Minibinder replacements against a dinitrogenase cofactor biosynthesis domain

The binder covers a surface made mostly of loops, where aromatic rings, prolines and sulfur-containing side chains lie among a few charged groups. This surface belongs to a dinitrogenase iron-molybdenum cofactor biosynthesis domain-containing protein from Lentisphaerota. Every structure and outcome here is a computed view of the interface, not a laboratory measurement.

Target sequence: MITLALPIWQGRLSPVFDFCTAVQLYSYCDGVFSAGARLEFVSQDAYGRAALLRGAGVRVLLCGAVSRAHQFALRQAGIELHSHICGEPSALLQAYAAGELHDFRMPGCGRGMRRGCGRGQGRGGRGPGGGRRGAAF

Starting binder, 86 residues: QSRARFAARLIIEYFRKNGADRLARRAERILAEISDPEDLIRSIVNLIKRAPGLSIDRKERLLWRLAFLSGGLFDRPEREAERAAQ

A model of the two together, with the target as the first chain:
């Protein structure tokens, strides 16, 4: 069994981990994900938040943008970090299991703000925009 | 040092271009009053999250943009190790 944490905001992965207030826990066992408890942070300190995640048995964190201070604290706590990704939680969990998180990277700069991200475009995506253009730099 | 301030200015410009003048003025006040880069970005993030009249998709894209433009400011584990090694 592997315990994962995802910070969720408005039905999608929170864009910035450093300022999130909670994470949703998930258990992965025998190819099946199950939603667990919601874990609320009581401190903004990077080491305190990493210790809270470790104490809850979290092995894997999927998140958006994250500072180097948090990255260091999380890795020192032995947490496998997958950062700078975006999408709906269910799509991200499946991508984790399939080793496909690289398809869910947050959109880069260069073309202005675009809807969607990788293959993990969530239910919050809009209309016909996704089918018109294939490539972006 | 100034990547956070640059990112904040781009968000202000976005608000002005889209007729969100009250949000632009609030962001300008934040930019003028907060000098610490992390506190500045935190305040702009909270402003975007609470913004009336913006869709969740739009808020998400603005937050992604803000994070990418300011991410290098937070991404310094080598700098932390360098300070500790002094």
């Amino acid at each position: 069994m592997i315990t994962l944490a995802l910070p969720i905001w408005q039905g999608r992965l929170s864009p910035v981990f450093d300022f999130c207030t909670a994470v949703q826990l998930y258990s992965y066992c025998d190819g099946v994900f199950s939603a667990g408890a919601r874990l609320e942070f009581v401190s903004q300190d990077a080491y305190g938040r990493a210790a809270l995640l470790r104490g809850a048995g979290v092995r894997v964190l999927l998140c958006g943008a994250v500072s180097r201070a948090h990255q260091f604290a999380l890795r020192q706590a032995g947490i496998e970090l997958h950062s700078h990704i975006c999408g709906e939680p269910s799509a991200l969990l499946q991508a984790y299991a399939a080793g496909e998180l690289h398809d869910f990277r947050m959109p880069g700069c260069g073309r202005g703000m675009r809807r969607g991200c990788g293959r993990g475009q969530g239910r919050g995506g809009r209309g016909p925009g996704g089918g018109r253009r294939g490539a972006a730099f | 040092q100034s990547r956070a301030r640059f990112a904040a200015r781009l968000i202000i410009e976005y608000f002005r271009k889209n007729g969100a003048d009250r949000l632009a003025r609030r962001a300008e006040r934040i930019l003028a009053e907060i000098s610490d880069p992390e506190d500045l970005i935190r305040s702009i993030v909270n402003l975007i999250k609470r913004a009336p009249g913006l869709s969740i998709d739009r808020k998400e894209r603005l937050l992604w943009r803000l994070a990418f433009l300011s991410g290098g400011l937070f991404d310094r584990p080598e700098r932390e190790a360098e300070r500790a090694a002094q």

At the start, binder helix 3 lays Glu38, Arg42 and Val45 against target Phe19. Binder Lys49, Ile56, Lys59 and Leu63 gather around target Trp9. On helix 4, Asp57 and Glu60 form salt bridges with target Arg12, while Trp64 rests against target Pro15, Cys86, Met106 and Pro107. The following binder loop meets target Ser67 and Arg68. Each step makes replacements in the incumbent, the best binder so far, and is judged against it.

1. The predicted grip of the G72D variant on the target neither tightens nor loosens. Binder position 72 lies in the loop after helix 4, and neither glycine nor aspartate keeps a contact there. The binder shifts, bringing its Ile41, Leu62 and Trp64 against target Phe19, Phe137 and Cys117, respectively, without a net benefit. The starting design remains the incumbent.

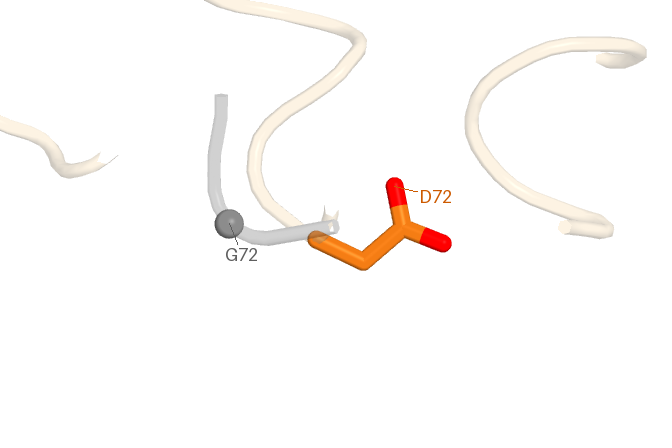
G72D is shown with the old side chain gray and the new one orange; target residues, blue in close-ups, are too distant to appear here. Throughout, dashed lines are the polar contacts of just the one model drawn; the text follows the consensus of the predictions, so the two can differ.

2. L63W: a far worse binder, by prediction. On helix 4, tryptophan touches the same target residues as leucine, Trp9 and Pro15. Binder Glu60 gains contact with Pro15, but Glu38 leaves target Phe19 and Lys49 leaves Trp9. The bulky indole probably acts as a wedge, lifting helix 3 away from both rings. Leu63 stays.

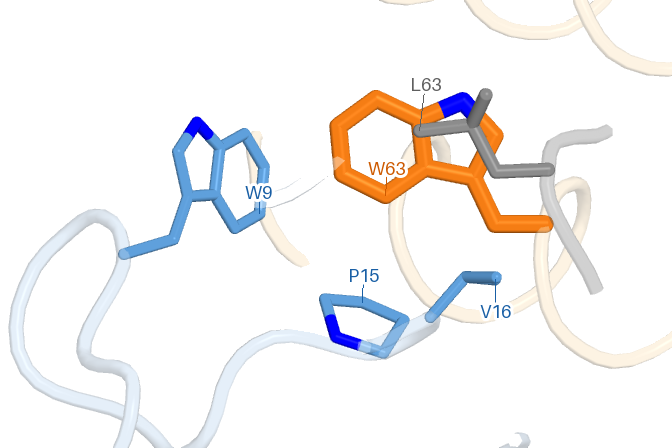
L63W with target Trp9, Pro15 and Val16.

3. Here is the call for R42Q/F68L: predicted binding is down. On helix 3, Gln42 lies against target Phe19 as arginine does. On helix 4, Phe68 only grazes target Gly108 and Cys109, whereas Leu68 settles against Met106. The shifted pose adds contacts, including a salt bridge from binder Glu80 to target Arg68, so the contacts do not explain the decline. Neither replacement is kept.

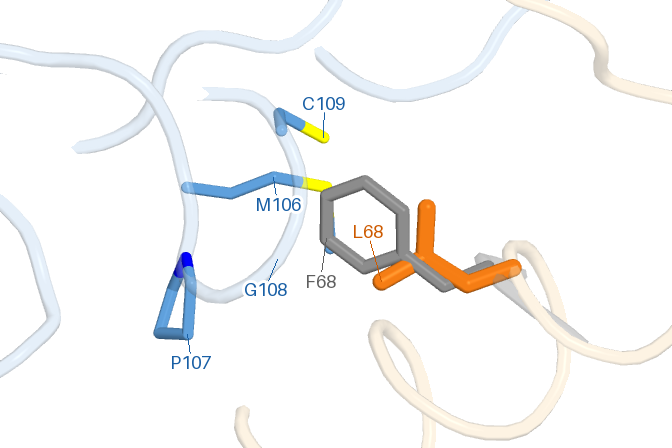
F68L with target Met106, Pro107, Gly108 and Cys109.

4. Today's step is F68L alone, and the predicted call is essentially unchanged binding. Leucine fits against target Met106, Gly108 and Cys109, replacing the ring's glancing touch, yet earns no place in the incumbent. This points to R42Q as the likely liability in step 3. Arginine's length may cover target Phe19 better, or its charge may suit the neighboring target Asp18.

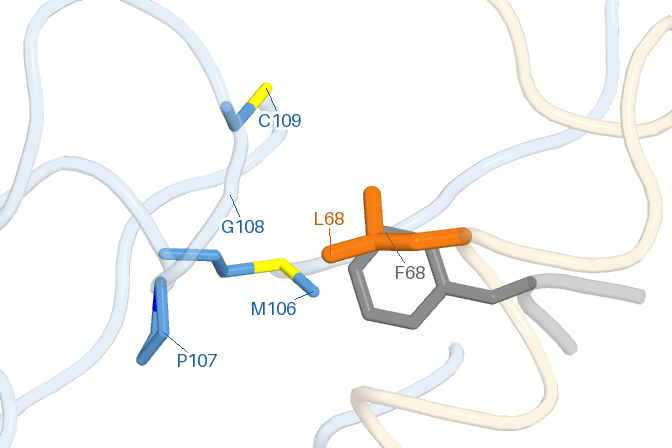
F68L beside the target stretch from Met106 to Cys109.

5. The predicted effect of E60T on binding, judged against the incumbent, is a reduction. Glu60, on binder helix 4, lies along target Arg12 and pairs with its charge. Threonine is short and neutral, and only skims target Trp9, Arg12 and Pro15. The lost salt bridge and packing probably outweigh a new hydrogen bond from binder Arg42 to target Gln44. Glu60 stays.

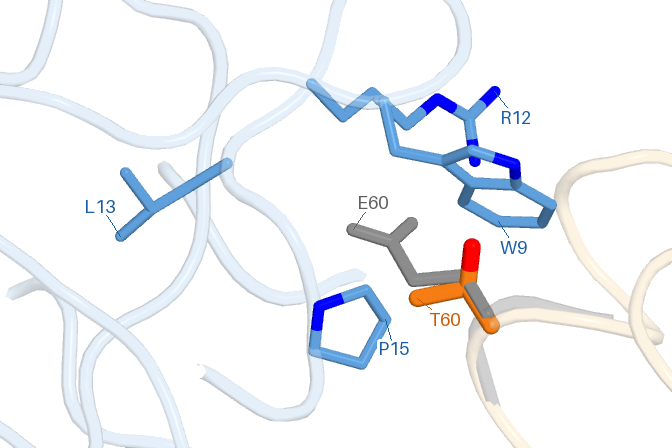
E60T with target Trp9, Arg12, Leu13 and Pro15.

6. The modelled grip of the L69Y variant is about as firm as the incumbent's. Leu69, on binder helix 4, has no lasting target partner, while the longer tyrosine reaches target Cys109 in a shifted pose. Touching this small side chain seems to add little, and the replacement is dropped.

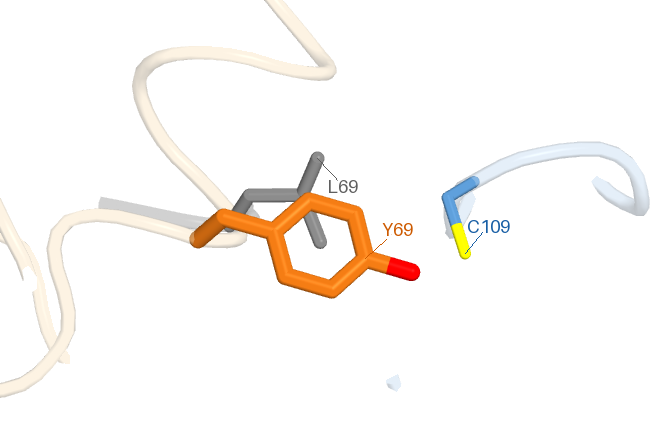
L69Y with target Cys109.

7. S35R: no appreciable change in predicted binding. Neither serine nor arginine engages the target from this binder loop, so the added charge has no partner across the interface. Binder Trp64 picks up target Cys117, as it does in steps 1 and 4, again without benefit. The starting design is still the incumbent.

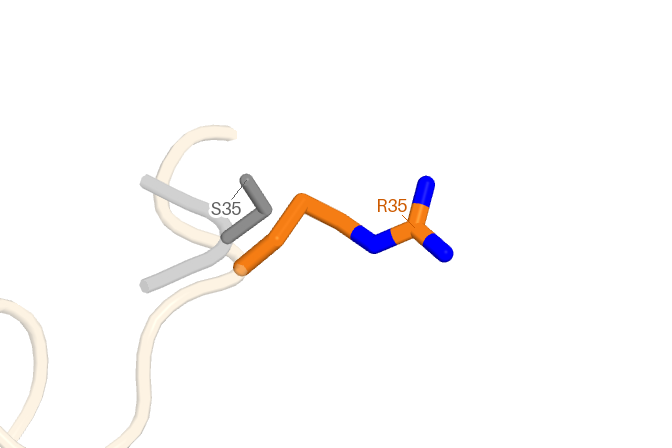
S35R, with no target residue near enough to draw.

8. The call for I41V/G72D is that predicted binding is up. On helix 3, Ile41 only brushes target Phe19, whereas the smaller valine sits against it as the pose shifts. In the loop, Asp72 makes a backbone hydrogen bond to target Arg68, where glycine has no partner, and binder Asp75 adds one to target His84. G72D alone is neutral in step 1, so the gain appears to need Val41, either by itself or together with Asp72. Trimming position 41 may let the helix and loop seat together. Both replacements enter the incumbent.

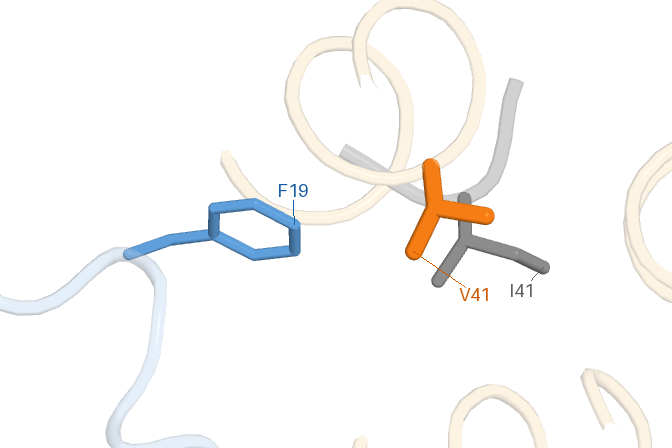
I41V with target Phe19.

9. Next comes R65L/L66D, with a predicted call of sharply reduced binding. In the incumbent, Arg65 on helix 4 leans on target Phe137, and Leu66 has no regular target contact. The variant cannot be placed reliably on the target, so its contacts are unknown. Aspartate is a poor helix former and costly to bury, which suggests damage to the binder's fold, though losing Arg65 may also matter. Both replacements are discarded.

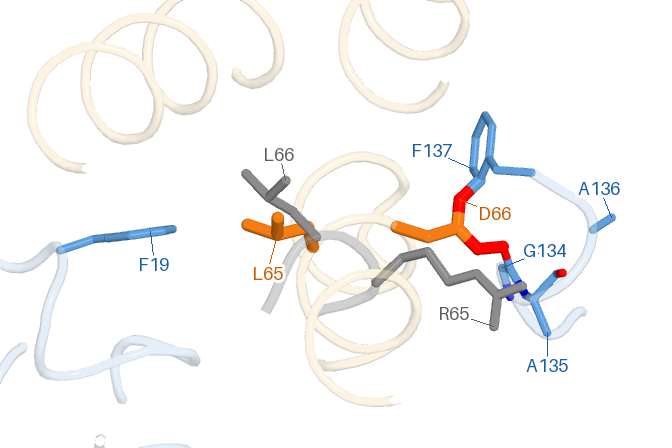
R65L/L66D with target Phe19 and the stretch from Gly134 to Phe137.

10. Against the incumbent, the computed effect of R65I/E80H is a reduction in binding. Ile65 gives up arginine's contact with target Phe137. Position 80, on binder helix 5, holds no target contact as either glutamate or histidine. Lost reach at 65, or a beta-branched side chain within helix 4, could account for the decline, but this step does not separate the two replacements. The incumbent stands.

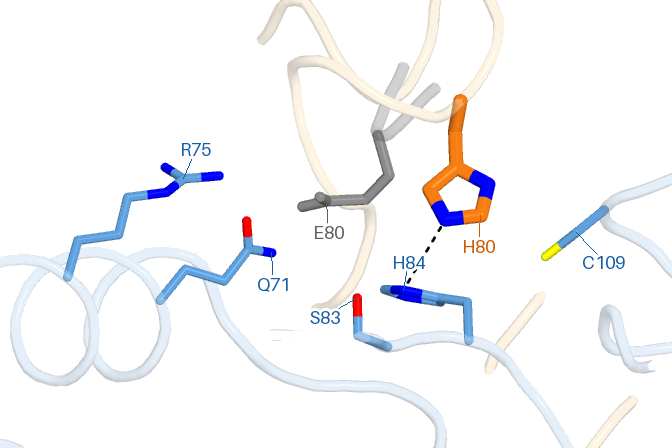
E80H with target Gln71, Arg75, Ser83, His84 and Cys109.

11. The expected grip of the E38Q/L63I variant neither tightens nor loosens. Gln38 preserves the helix 3 contact with target Phe19, suggesting that this packing needs no negative charge. Ile63 keeps leucine's contact with target Pro15 but lets go of Trp9. Elsewhere, binder Pro77 meets target Gly108, while binder Arg83 approaches the like charge of target Arg68. Small gains and costs may cancel, and the pair is not carried forward.

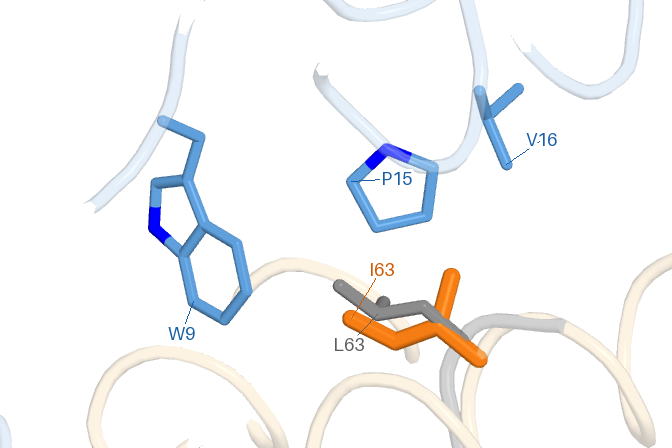
L63I with target Trp9, Pro15 and Val16.

12. L66G: a worse binder in the prediction. Neither residue at this helix 4 position holds on to the target, yet the pose moves and binder Asp75 loses its backbone hydrogen bond to target His84. Glycine makes helices more flexible and removes hydrophobic bulk. Leu66 therefore probably supports the interface from within the binder, a reading that also fits step 9. Leucine is retained.

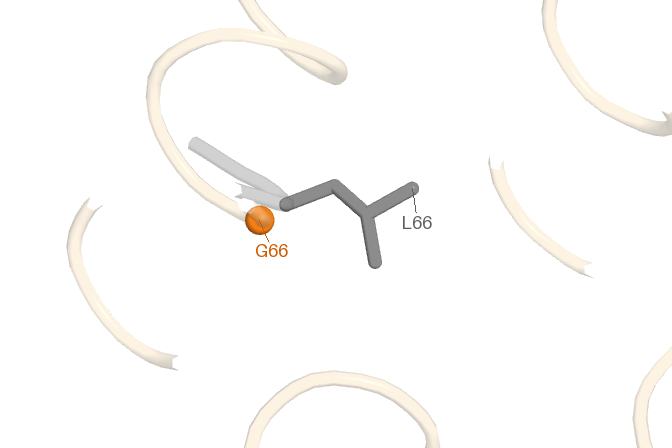
L66G, with no target residue within drawing distance.

13. Here is the call for Y14F/L73F: computed binding is flat. Binder position 14, on helix 1, has no persistent target contact with or without its hydroxyl. In the loop, Phe73 keeps leucine's backbone-to-backbone hydrogen bond with target Arg68 and adds packing against target Phe19 and Ser67. However, binder Phe74 comes away from target Asp18 and Ser67. The adjacent rings seem to compete for one patch, and the incumbent is unchanged.

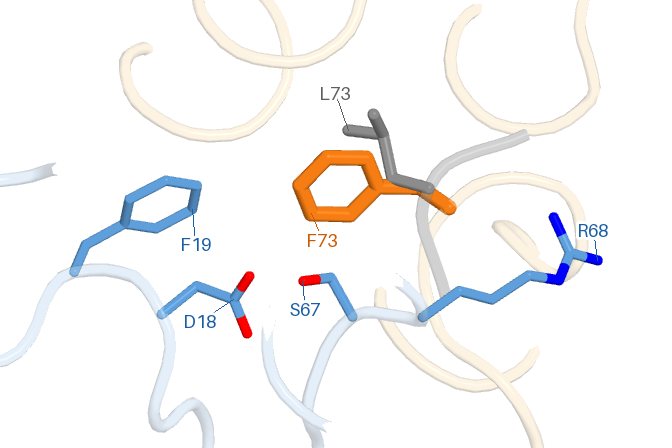
L73F with target Asp18, Phe19, Ser67 and Arg68.

14. Today's replacement is L63Q, and the predicted call is enhanced binding. Leu63 touches target Trp9 and Pro15, while glutamine keeps only Pro15. As the pose adjusts, binder Arg42 gains packing against target Gln44. A flexible side chain with no branch near the backbone may let the helices settle more comfortably. Releasing Trp9 is unlikely to be the whole reason, since Ile63 does so in step 11 without a gain. Gln63 joins Val41 and Asp72 in the incumbent.

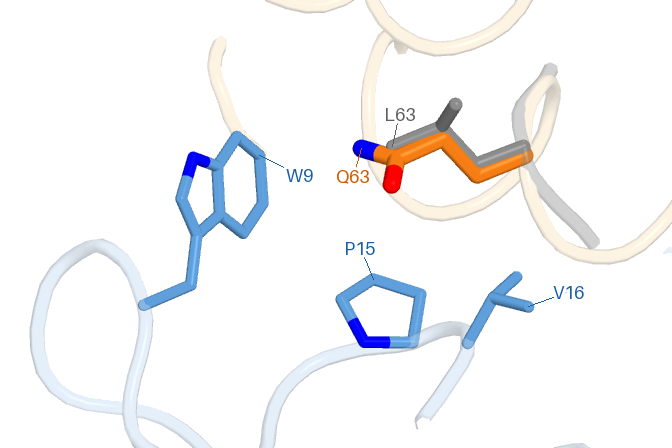
L63Q with target Trp9, Pro15 and Val16.

15. The predicted effect of R61K/Q63M on binding, judged against the new incumbent, is neutral. Position 61 on helix 4 has no consistent target partner here as arginine or lysine. Met63 keeps target Pro15 and regains Trp9. Binder Glu80 adds a hydrogen bond to target Gln71, but Phe74 loses target Phe19 and Asp75 loses its bond to target His84. Methionine resembles glutamine in length and flexibility, so shape may matter more than polarity at 63. The incumbent keeps Arg61 and Gln63.

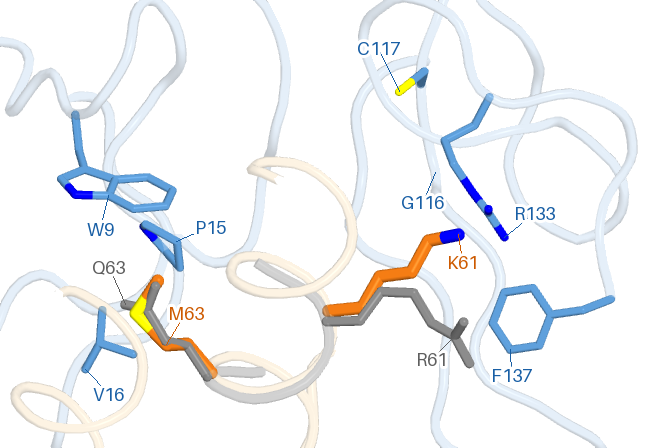
R61K/Q63M with target residues including Trp9, Pro15, Cys117 and Phe137.

16. The predicted grip of the R42S/K59W variant loosens greatly. In the incumbent, Arg42 on helix 3 covers target Phe19 and Gln44, and Lys59 on helix 4 lies against target Trp9. No dependable arrangement emerges for the variant, leaving no new contacts to inspect. Serine may be too short to replace arginine, and tryptophan may crowd Trp9, but neither can be blamed alone. Both are rejected.

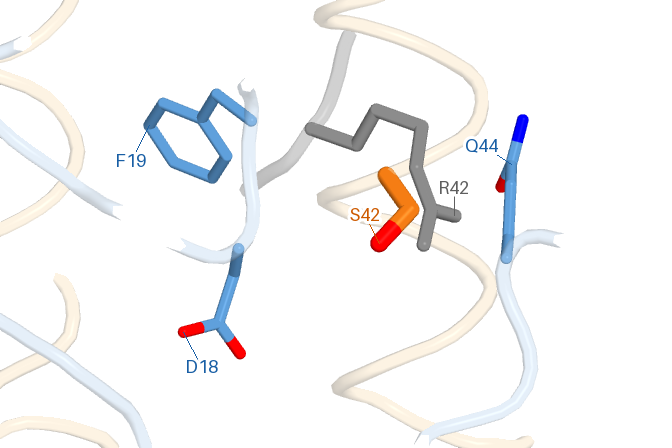
R42S with target Asp18, Phe19 and Gln44.

The best design overall is the incumbent from step 14, carrying I41V/L63Q/G72D. It is predicted to bind better than the start, and its interface is modelled with confidence.

Final binder: QSRARFAARLIIEYFRKNGADRLARRAERILAEISDPEDLVRSIVNLIKRAPGLSIDRKERLQWRLAFLSGDLFDRPEREAERAAQ

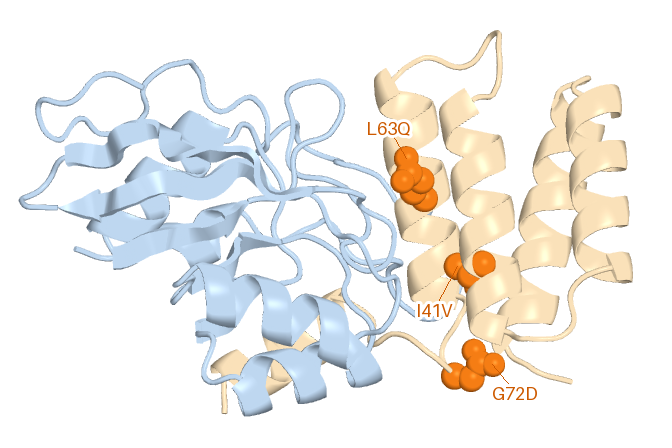
The whole final complex, with the target pale blue, the binder pale orange and the side chains that differ from the start as orange spheres.

The predictions favor a binder that covers target Phe19 and Trp9 without crowding them. Around Phe19, that means compact valines at binder positions 41 and 45, glutamate or glutamine at 38, and the long arginine at 42. Around Trp9, the favored design keeps Ile56 and the flexible Lys49 and Lys59. Binder position 63, against target Pro15, does best with glutamine, and methionine appears comparable. Target Arg12 calls for an acidic partner with enough reach, supplied by binder Glu60 alongside Asp57.

The favored design also keeps two aromatic residues that no step replaces: Trp64, against target Pro15, Cys86, Met106 and Pro107, and Phe74, against target Val16, Asp18, Phe19 and Ala65 through Ser67. Binder residues 71 to 74 hold target Arg68 through backbone hydrogen bonds, and Asp75 adds a salt bridge. Within that loop, Asp72 is part of a predicted gain only when paired with Val41. Behind the interface, binder position 66 appears to need a hydrophobic helix former such as leucine.

The predictions argue against tryptophan at binder position 63, a short neutral residue at 60 and glycine at 66. With less certainty, because the replacements come in pairs, they also disfavor shortening Arg42, enlarging Lys59, making Arg65 aliphatic and placing aspartate at 66. Extra contact alone, as at positions 68, 69 and 73, brings no predicted gain.